Fitting a minibinder to diadenosine hexaphosphate hydrolase

How can a small helical protein grip a surface where positive charges, negative charges and greasy patches lie side by side? Every polar group it covers loses water and needs a new partner. That is the problem posed by this site on diadenosine hexaphosphate hydrolase from Bacillota. All structures and binding effects here are computational judgments of a modelled interface, not measurements.

The target sequence: MAELVRNCAGGAVFSGDEVFLLKNDKGEWIMPKGVIRDRGDAGDVALRRVEAEAGIEAEIVAPAGKTSYEFYSQTRRKQVLNRIQWFAMRAKSRRYRIAFEQGFLNGDFFPFDVAAKLITHDQDREILKSARELLHGN

The starting binder, 77 residues long: MPMSPERRARIRAAAEEVIQRMPPRHRAVAESAMDRMFEDRVRTEADLDQALDAIEANPNNPNMMDFAIDLREALRR

In silico complex, binder last:
Amino acid sequence: MAELVRNCAGGAVFSGDEVFLLKNDKGEWIMPKGVIRDRGDAGDVALRRVEAEAGIEAEIVAPAGKTSYEFYSQTRRKQVLNRIQWFAMRAKSRRYRIAFEQGFLNGDFFPFDVAAKLITHDQDREILKSARELLHGN
Amino acid sequence: MPMSPERRARIRAAAEEVIQRMPPRHRAVAESAMDRMFEDRVRTEADLDQALDAIEANPNNPNMMDFAIDLREALRR
Repeated sequence: MAELVRNCAGGAVFSGDEVFLLKNDKGEWIMPKGVIRDRGDAGDVALRRVEAEAGIEAEIVAPAGKTSYEFYSQTRRKQVLNRIQWFAMRAKSRRYRIAFEQGFLNGDFFPFDVAAKLITHDQDREILKSARELLHGN
Repeated sequence: MPMSPERRARIRAAAEEVIQRMPPRHRAVAESAMDRMFEDRVRTEADLDQALDAIEANPNNPNMMDFAIDLREALRR
């Protein structure tokens, strides 16, 4: 039973057949995402977070599915459910700037097969696969 | 309105106290984040609030979320 629900939006950002991943403060490889506040548009939030976290200008091609993660927050003393709406995106260039000030440890574009192995969570891996097919016209 | 040097020093000291309570493996990330904030982003109290809000809105970095929460608590004193 979740006591706190966070609605989030994020992006699977491709440049050709490479996808951008970030390494978070736990050492996990993940995709950029952020909390949607005040019922903001999920696509706009996803684009803003991709730019804020990775310094990438991108365009949304299609929705790429949803994931959810549930955990107990020791700091908040609550069961938390994060619900993430994902978008398949094309980067306008390969330029990026990792937001180390937000706690990220690393980031880069990886060939799809490498990214699929690096990405930590199975749900995120399925999003990568779906986004790739959407971007390739499937 | 730019924060005074004394206020900035207090914020840095509070951040160091919070960092010392973190597991050692997470300290470098928080130190680097504070350094980068004060180099380029945070000049006013509003800038600090905005930066901490951004960290608290970042579900990718839970240890940094916790740091931001603890720092705000420390600064309320």

The binder meets the target through its second, third and fourth helices and the loop joining the last two. Each mutant is built on, and compared with, the best design so far, called the working design.

What does M65K do on the fourth helix? It is predicted to diminish binding. The binder's Met65 only grazes the target's Arg6 and Arg76, and with lysine the complex has no reliable arrangement. A positive charge beside two arginines is probably unwelcome.

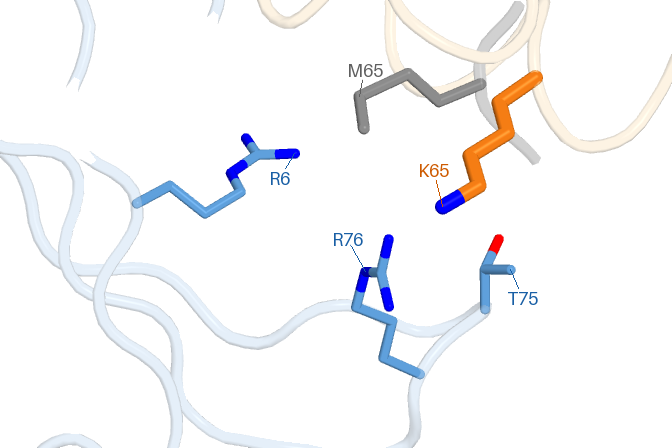
M65K beside target Arg6, Thr75 and Arg76, with the old side chain gray, the new one orange and target residues blue. Here and below, any dashes link polar atoms that lie close in one sampled model; only those that persist from model to model count as bonds in the text.

How about A54L+M65Y? This pair is predicted to boost binding greatly and becomes the working design. On the third helix, Leu54 makes a backbone hydrogen bond to target Arg49. Tyr65 lies against target Arg6, Phe71, Ser73 and Arg76 and hydrogen-bonds to Arg76, plausibly because a polar aromatic ring suits arginines. Binder Asp53 also gains a salt bridge to target Arg37. The pair alone cannot apportion credit.

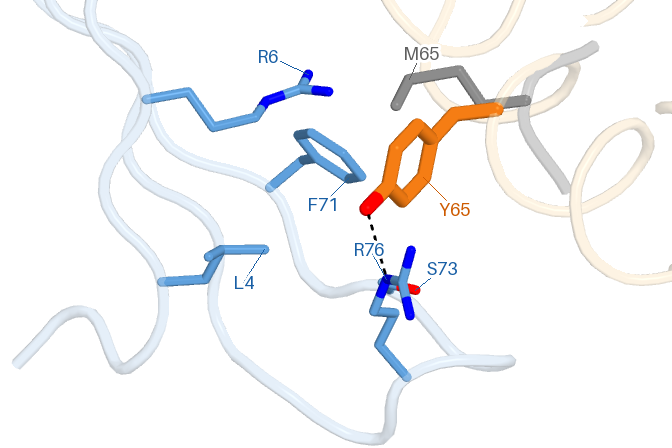
M65Y with target Arg6, Phe71, Ser73 and Arg76.

What follows from P59G+D66Y? Predicted binding is sharply diminished, and the binder's placement becomes uncertain. Its loop residue Pro59 had nestled against target Cys8, Lys33, Gly34 and Asn82, while Asp66 hydrogen-bonded to target Ser73 and the Gln74 backbone. Glycine may loosen the loop, or tyrosine may crowd a polar spot.

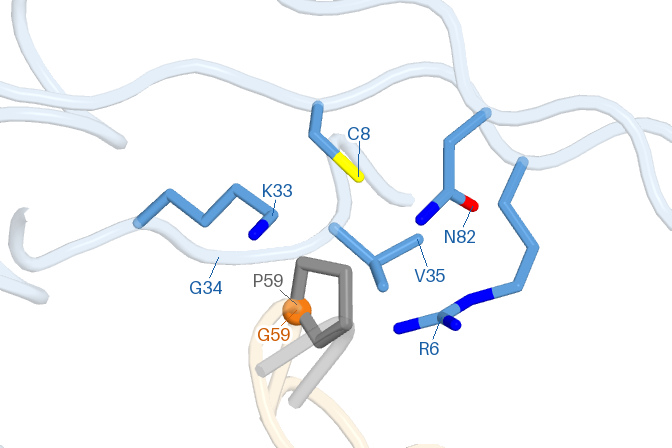
P59G with target Cys8, Lys33, Gly34 and Asn82.

And Y65V on its own? It is predicted to diminish binding severely. Valine merely brushes target Arg76, and the binder's third helix loses a backbone hydrogen bond to target Arg6. This single replacement shows that the prediction leans on Tyr65, probably for its reach across several side chains.

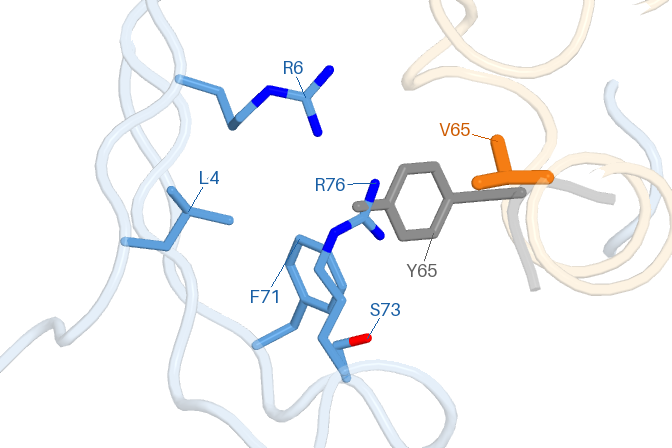
Y65V with target Arg6, Phe71, Ser73 and Arg76.

Where does A57G+D70L lead? Predicted binding is essentially unchanged, and the working design stays. Binder position 57 keeps its backbone hydrogen bond to target Val35, which needs no side chain. Leu70 gives up aspartate's hydrogen bond to target Thr75 but still touches it, suggesting that this bond is dispensable.

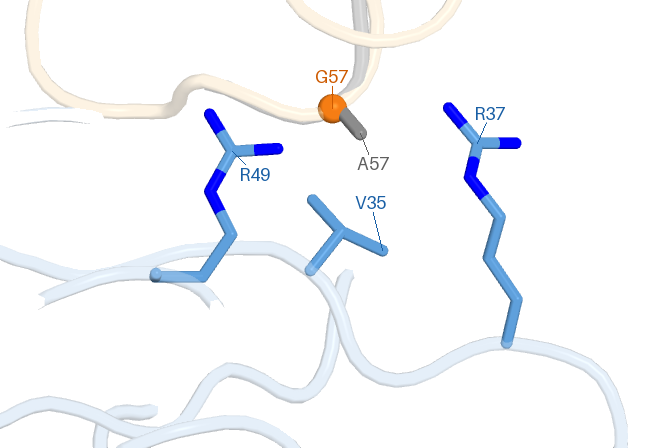
A57G with target Val35, Arg37 and Arg49.

What happens in the loop with N61L? The mutant is predicted to diminish binding. Binder Asn61 hydrogen-bonds to the backbones of target Asp25 and Gln102. Leucine is similar in size and touches both residues, as well as Gly103 and Phe104, but it cannot supply those bonds. Nonpolar contact seems a poor substitute here.

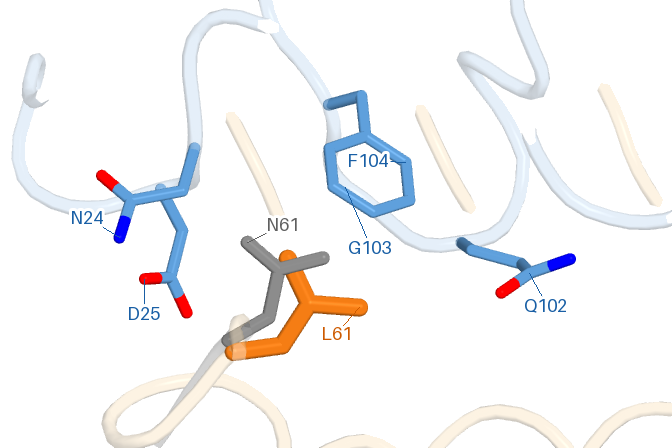
N61L with target Asp25, Gln102, Gly103 and Phe104.

How does L54A+N61A compare? Binding is predicted to be greatly diminished. Ala54 retains the backbone bond to target Arg49, but Ala61 hardly reaches target Asp25 or Gln102, and the salt bridge to target Arg37 disappears. This fits a need for Asn61, though losing leucine may contribute too.

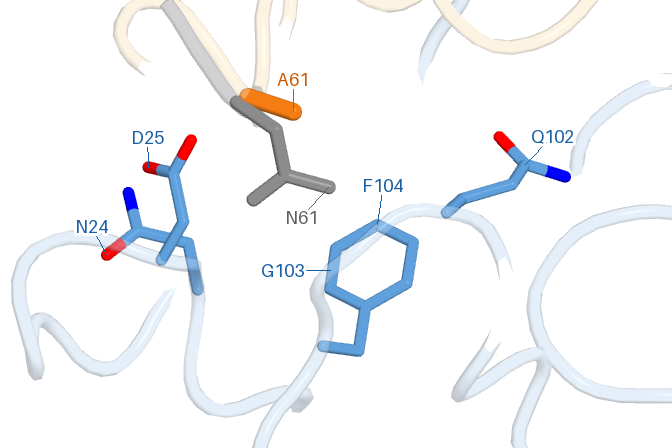
N61A with target Asp25, Gln102 and Phe104.

What comes of R36Y+P62V? These replacements are predicted to boost binding, and both enter the working design. On the second helix, Tyr36 rests on target Phe100 and Glu101, as arginine did. Val62 keeps proline's contacts with target Lys26 and Phe71 and adds a backbone hydrogen bond to target Asp25. Unlike proline, valine has a backbone NH to donate, a plausible but unisolated source of the gain.

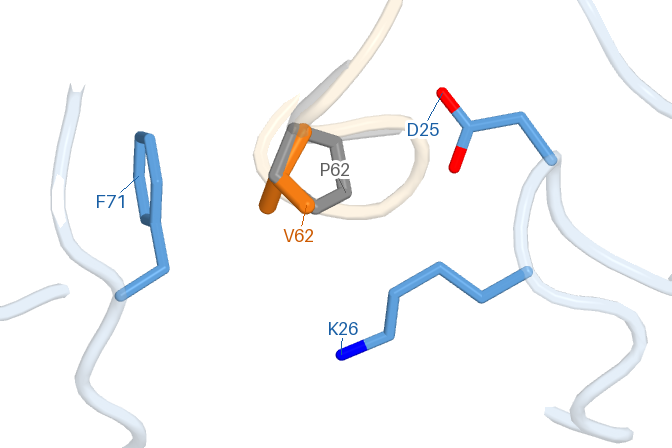
P62V with target Asp25, Lys26 and Phe71.

What about Y36M+R41Y, both on the second helix? Predicted binding is heavily diminished, with no trustworthy docking. The mutant gives up both the ring against target Phe100 and binder Arg41's salt bridge to target Glu101. Arg41 sits near a like charge, target Arg97, but any relief from removing it does not rescue this pair.

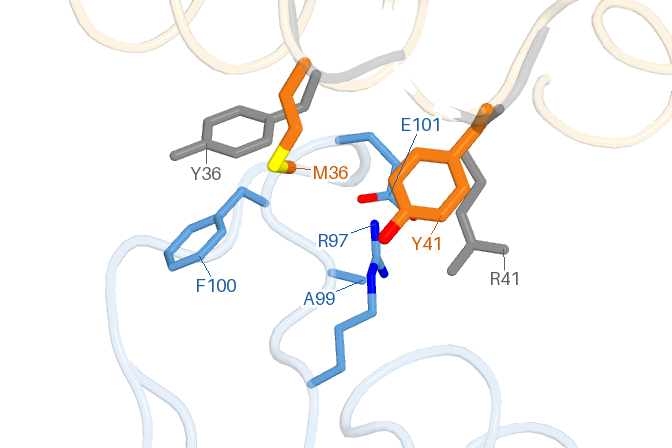
Y36M+R41Y laid onto the earlier design's pose, with target Arg97, Phe100 and Glu101.

What is the effect of R41E+N60P? It is predicted to diminish binding drastically, leaving the binder's position unresolved. Glu41 would face target Glu101 with a like charge. The loop's Asn60 had hydrogen-bonded to target Asn24, Met31, Lys33 and Glu53, a network that proline cannot reproduce. Either replacement could be responsible.

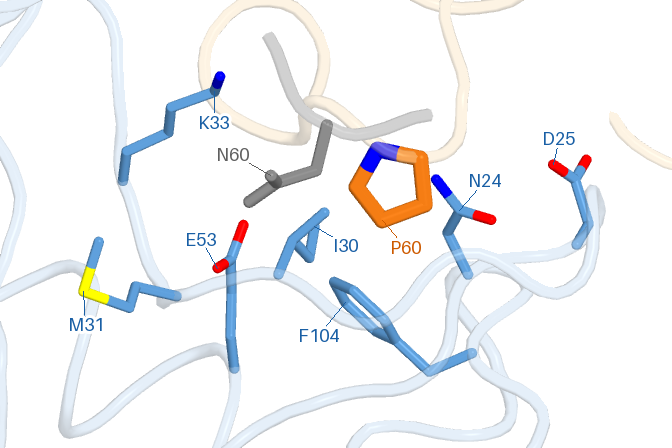
N60P with target Asn24, Met31, Lys33 and Glu53.

How do the acid-to-amide swaps D53N+D66N fare? They are predicted to diminish binding by a wide margin. Binder Asn53 loses the salt bridge to target Arg37, and Asn66 loses the hydrogen bonds to target Ser73 and Gln74. Since shape scarcely changes, at least one of the two carboxylates seems important.

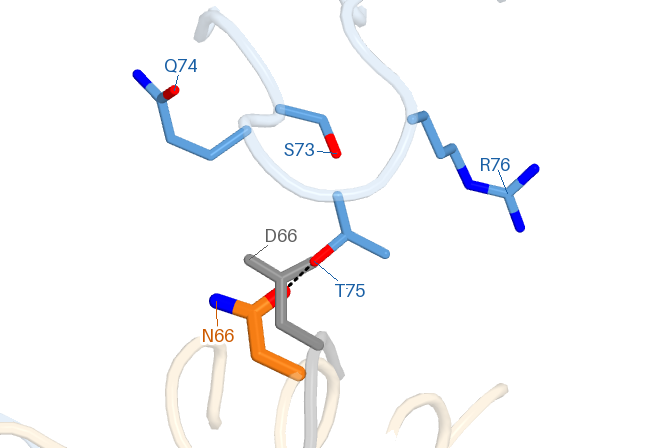
D66N with target Ser73, Gln74, Thr75 and Arg76.

What should we expect from Y65K+D70N? Predicted binding is much diminished, and no dependable complex emerges. Lysine again lands by target Arg6 and Arg76, now at the cost of the ring. Position 70, beside target Thr75, accepted leucine earlier, so Lys65 is the likelier cause.

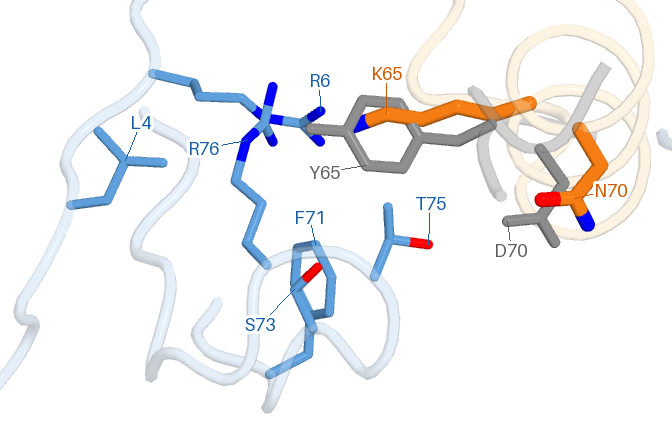
Y65K+D70N with target Arg6, Phe71, Thr75 and Arg76.

And from Y65A+D66T? This mutant is predicted to diminish binding steeply. Ala65 makes no lasting contact, and Thr66 bonds to target Thr75 in place of Ser73 and Gln74. The third helix also loses bonds to target Arg6 and Arg37, suggesting that these fourth-helix residues help seat the rest of the binder.

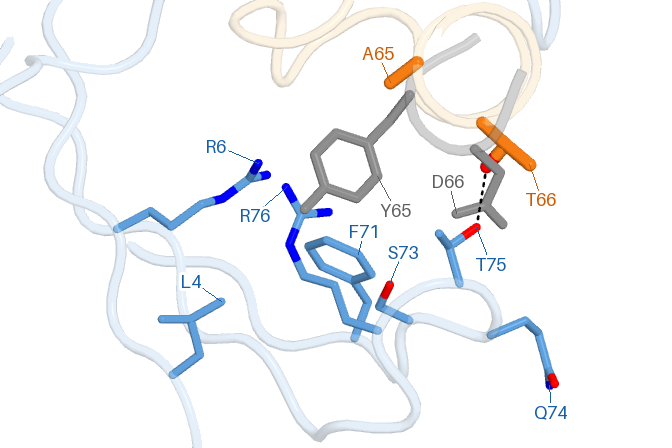
Y65A+D66T with target Arg6, Phe71, Ser73 and Thr75.

What does N58S bring to the loop? It is predicted to boost binding and joins the working design. Binder Asn58 hydrogen-bonded to target Gln102, whereas serine bonds to target Glu53, and neighbouring Pro59 now reaches target Ile84. The smaller side chain may let the loop settle more snugly.

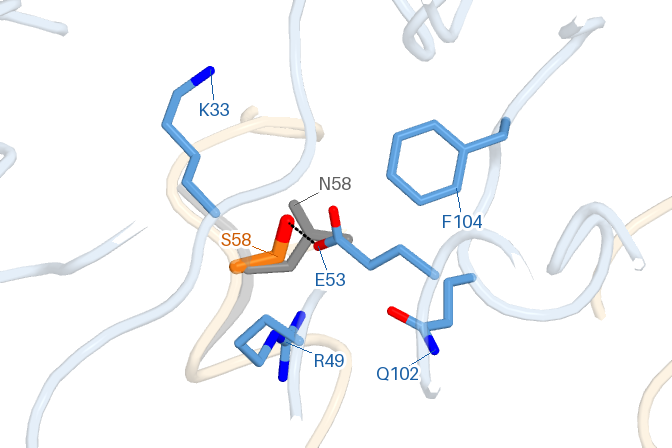
N58S with target Lys33, Glu53 and Gln102.

What happens with A57D+N63V? Binding gets a predicted boost, and both replacements are kept. Asp57 preserves the backbone bond to target Val35 and adds a salt bridge to target Arg37, while Val63 keeps asparagine's backbone bond to target Asp25. The new charge pair is the visible gain, though it is not tested alone. Ser58's bond to target Glu53 vanishes, so that bond appears optional.

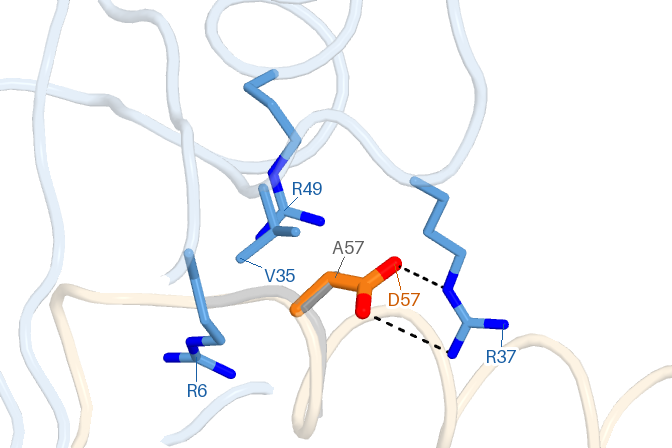
A57D with target Val35, Arg37 and Arg49.

How does N61M+Y65G turn out? It is predicted to diminish binding. Met61 touches target Asp25, Gly103 and Phe104 without asparagine's hydrogen bonds, and Gly65 leaves the target's arginines without a steady partner. Both losses echo earlier mutants, though the contacts do not explain why this drop is milder than that of Y65V.

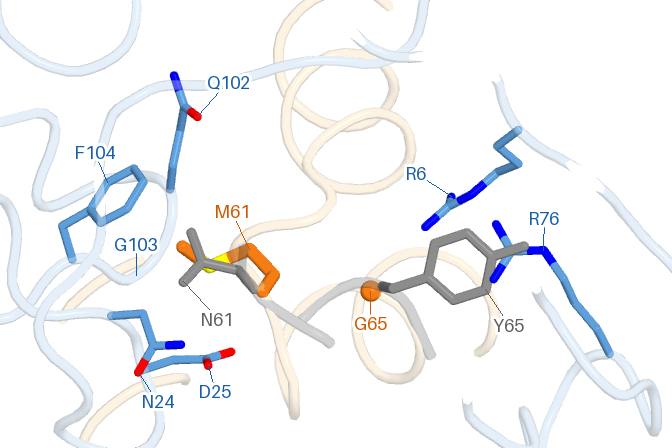
N61M+Y65G with target Arg6, Asp25, Arg76 and Gln102.

What about V29Q+L54E? Predicted binding is diminished. On the second helix, Gln29 keeps valine's contacts with target Asp25 and Leu105 and adds a hydrogen bond to the Gly103 backbone. Glu54 retains the backbone bond to target Arg49 but brings negative charge near target Glu101. That repulsion, or the cost of burying glutamine, may outweigh the new bond.

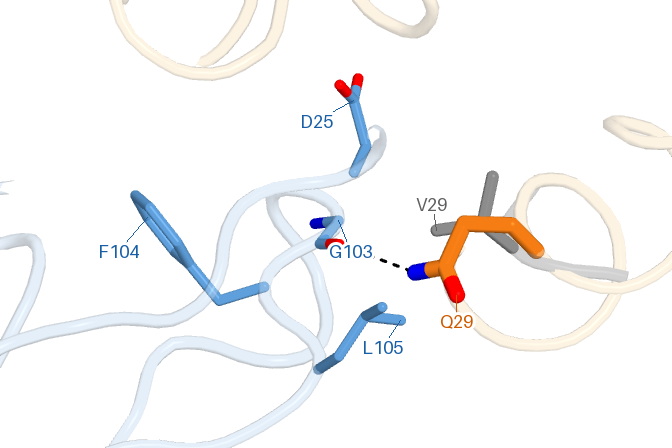
V29Q with target Asp25, Gly103 and Leu105.

What does N60Q+D70K do? The pair is predicted to diminish binding. Binder Gln60, one carbon longer than asparagine, still bonds to target Asn24, Lys33 and Glu53, but loses the Met31 backbone bond and the Phe104 contact. Lys70 drifts off target Thr75. The pocket may be sized for asparagine, although lysine could share the blame.

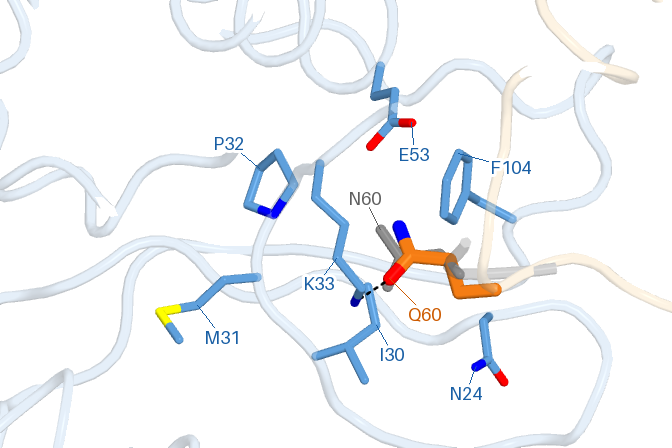
N60Q with target Met31, Lys33, Glu53 and Phe104.

What results from M64E+Y65F? Binding is predicted to be strongly diminished, with no convincing placement of the binder. Glu64 would put an acid where methionine lay against target Asp25, and Phe65 lacks the hydroxyl available for bonding to target Arg76. With both changed, we cannot say whether the ring alone would suffice.

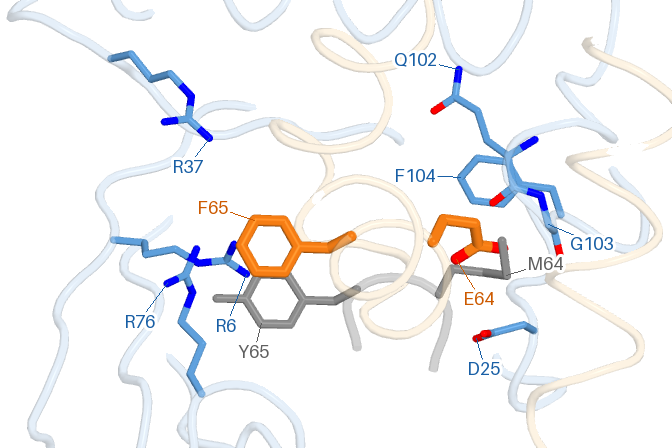
M64E+Y65F with target Arg6, Asp25 and Arg76.

The best design overall therefore carries R36Y+A54L+A57D+N58S+P62V+N63V+M65Y. Its interface is modelled with confidence, and it is predicted to bind far better than the starting binder.

Its sequence: MPMSPERRARIRAAAEEVIQRMPPRHRAVAESAMDYMFEDRVRTEADLDQALDLIEDSPNNVVMYDFAIDLREALRR

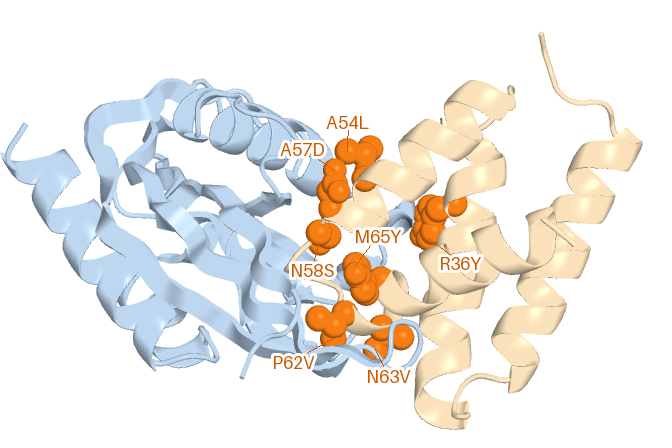
The whole final complex, with the target pale blue, the binder pale orange and side chains that differ from the start as orange spheres.

So what does this target want? On the evidence of single replacements, the predictions favor tyrosine at binder position 65, across target Arg6, Phe71 and Arg76; asparagine at 61, bonding to the target's backbone; and a small serine at 58.

Combined replacements give less certain support to the binder's Pro59 and Asn60 in the loop, acids at 53 and 57 facing target Arg37, and Asp66 by target Ser73. They also favor backbone NH groups at 62 to 64 facing target Asp25, nonpolar side chains at 29 and 54, and Tyr36 and Arg41 by target Phe100 and Glu101. Position 70 appears more forgiving.

The predictions disfavor lysine or a small side chain at binder position 65 and nonpolar replacements at 61. More tentatively, they warn against proline or a longer amide at 60, and against acids at 41, 54 or 64, where the target already presents a negative charge.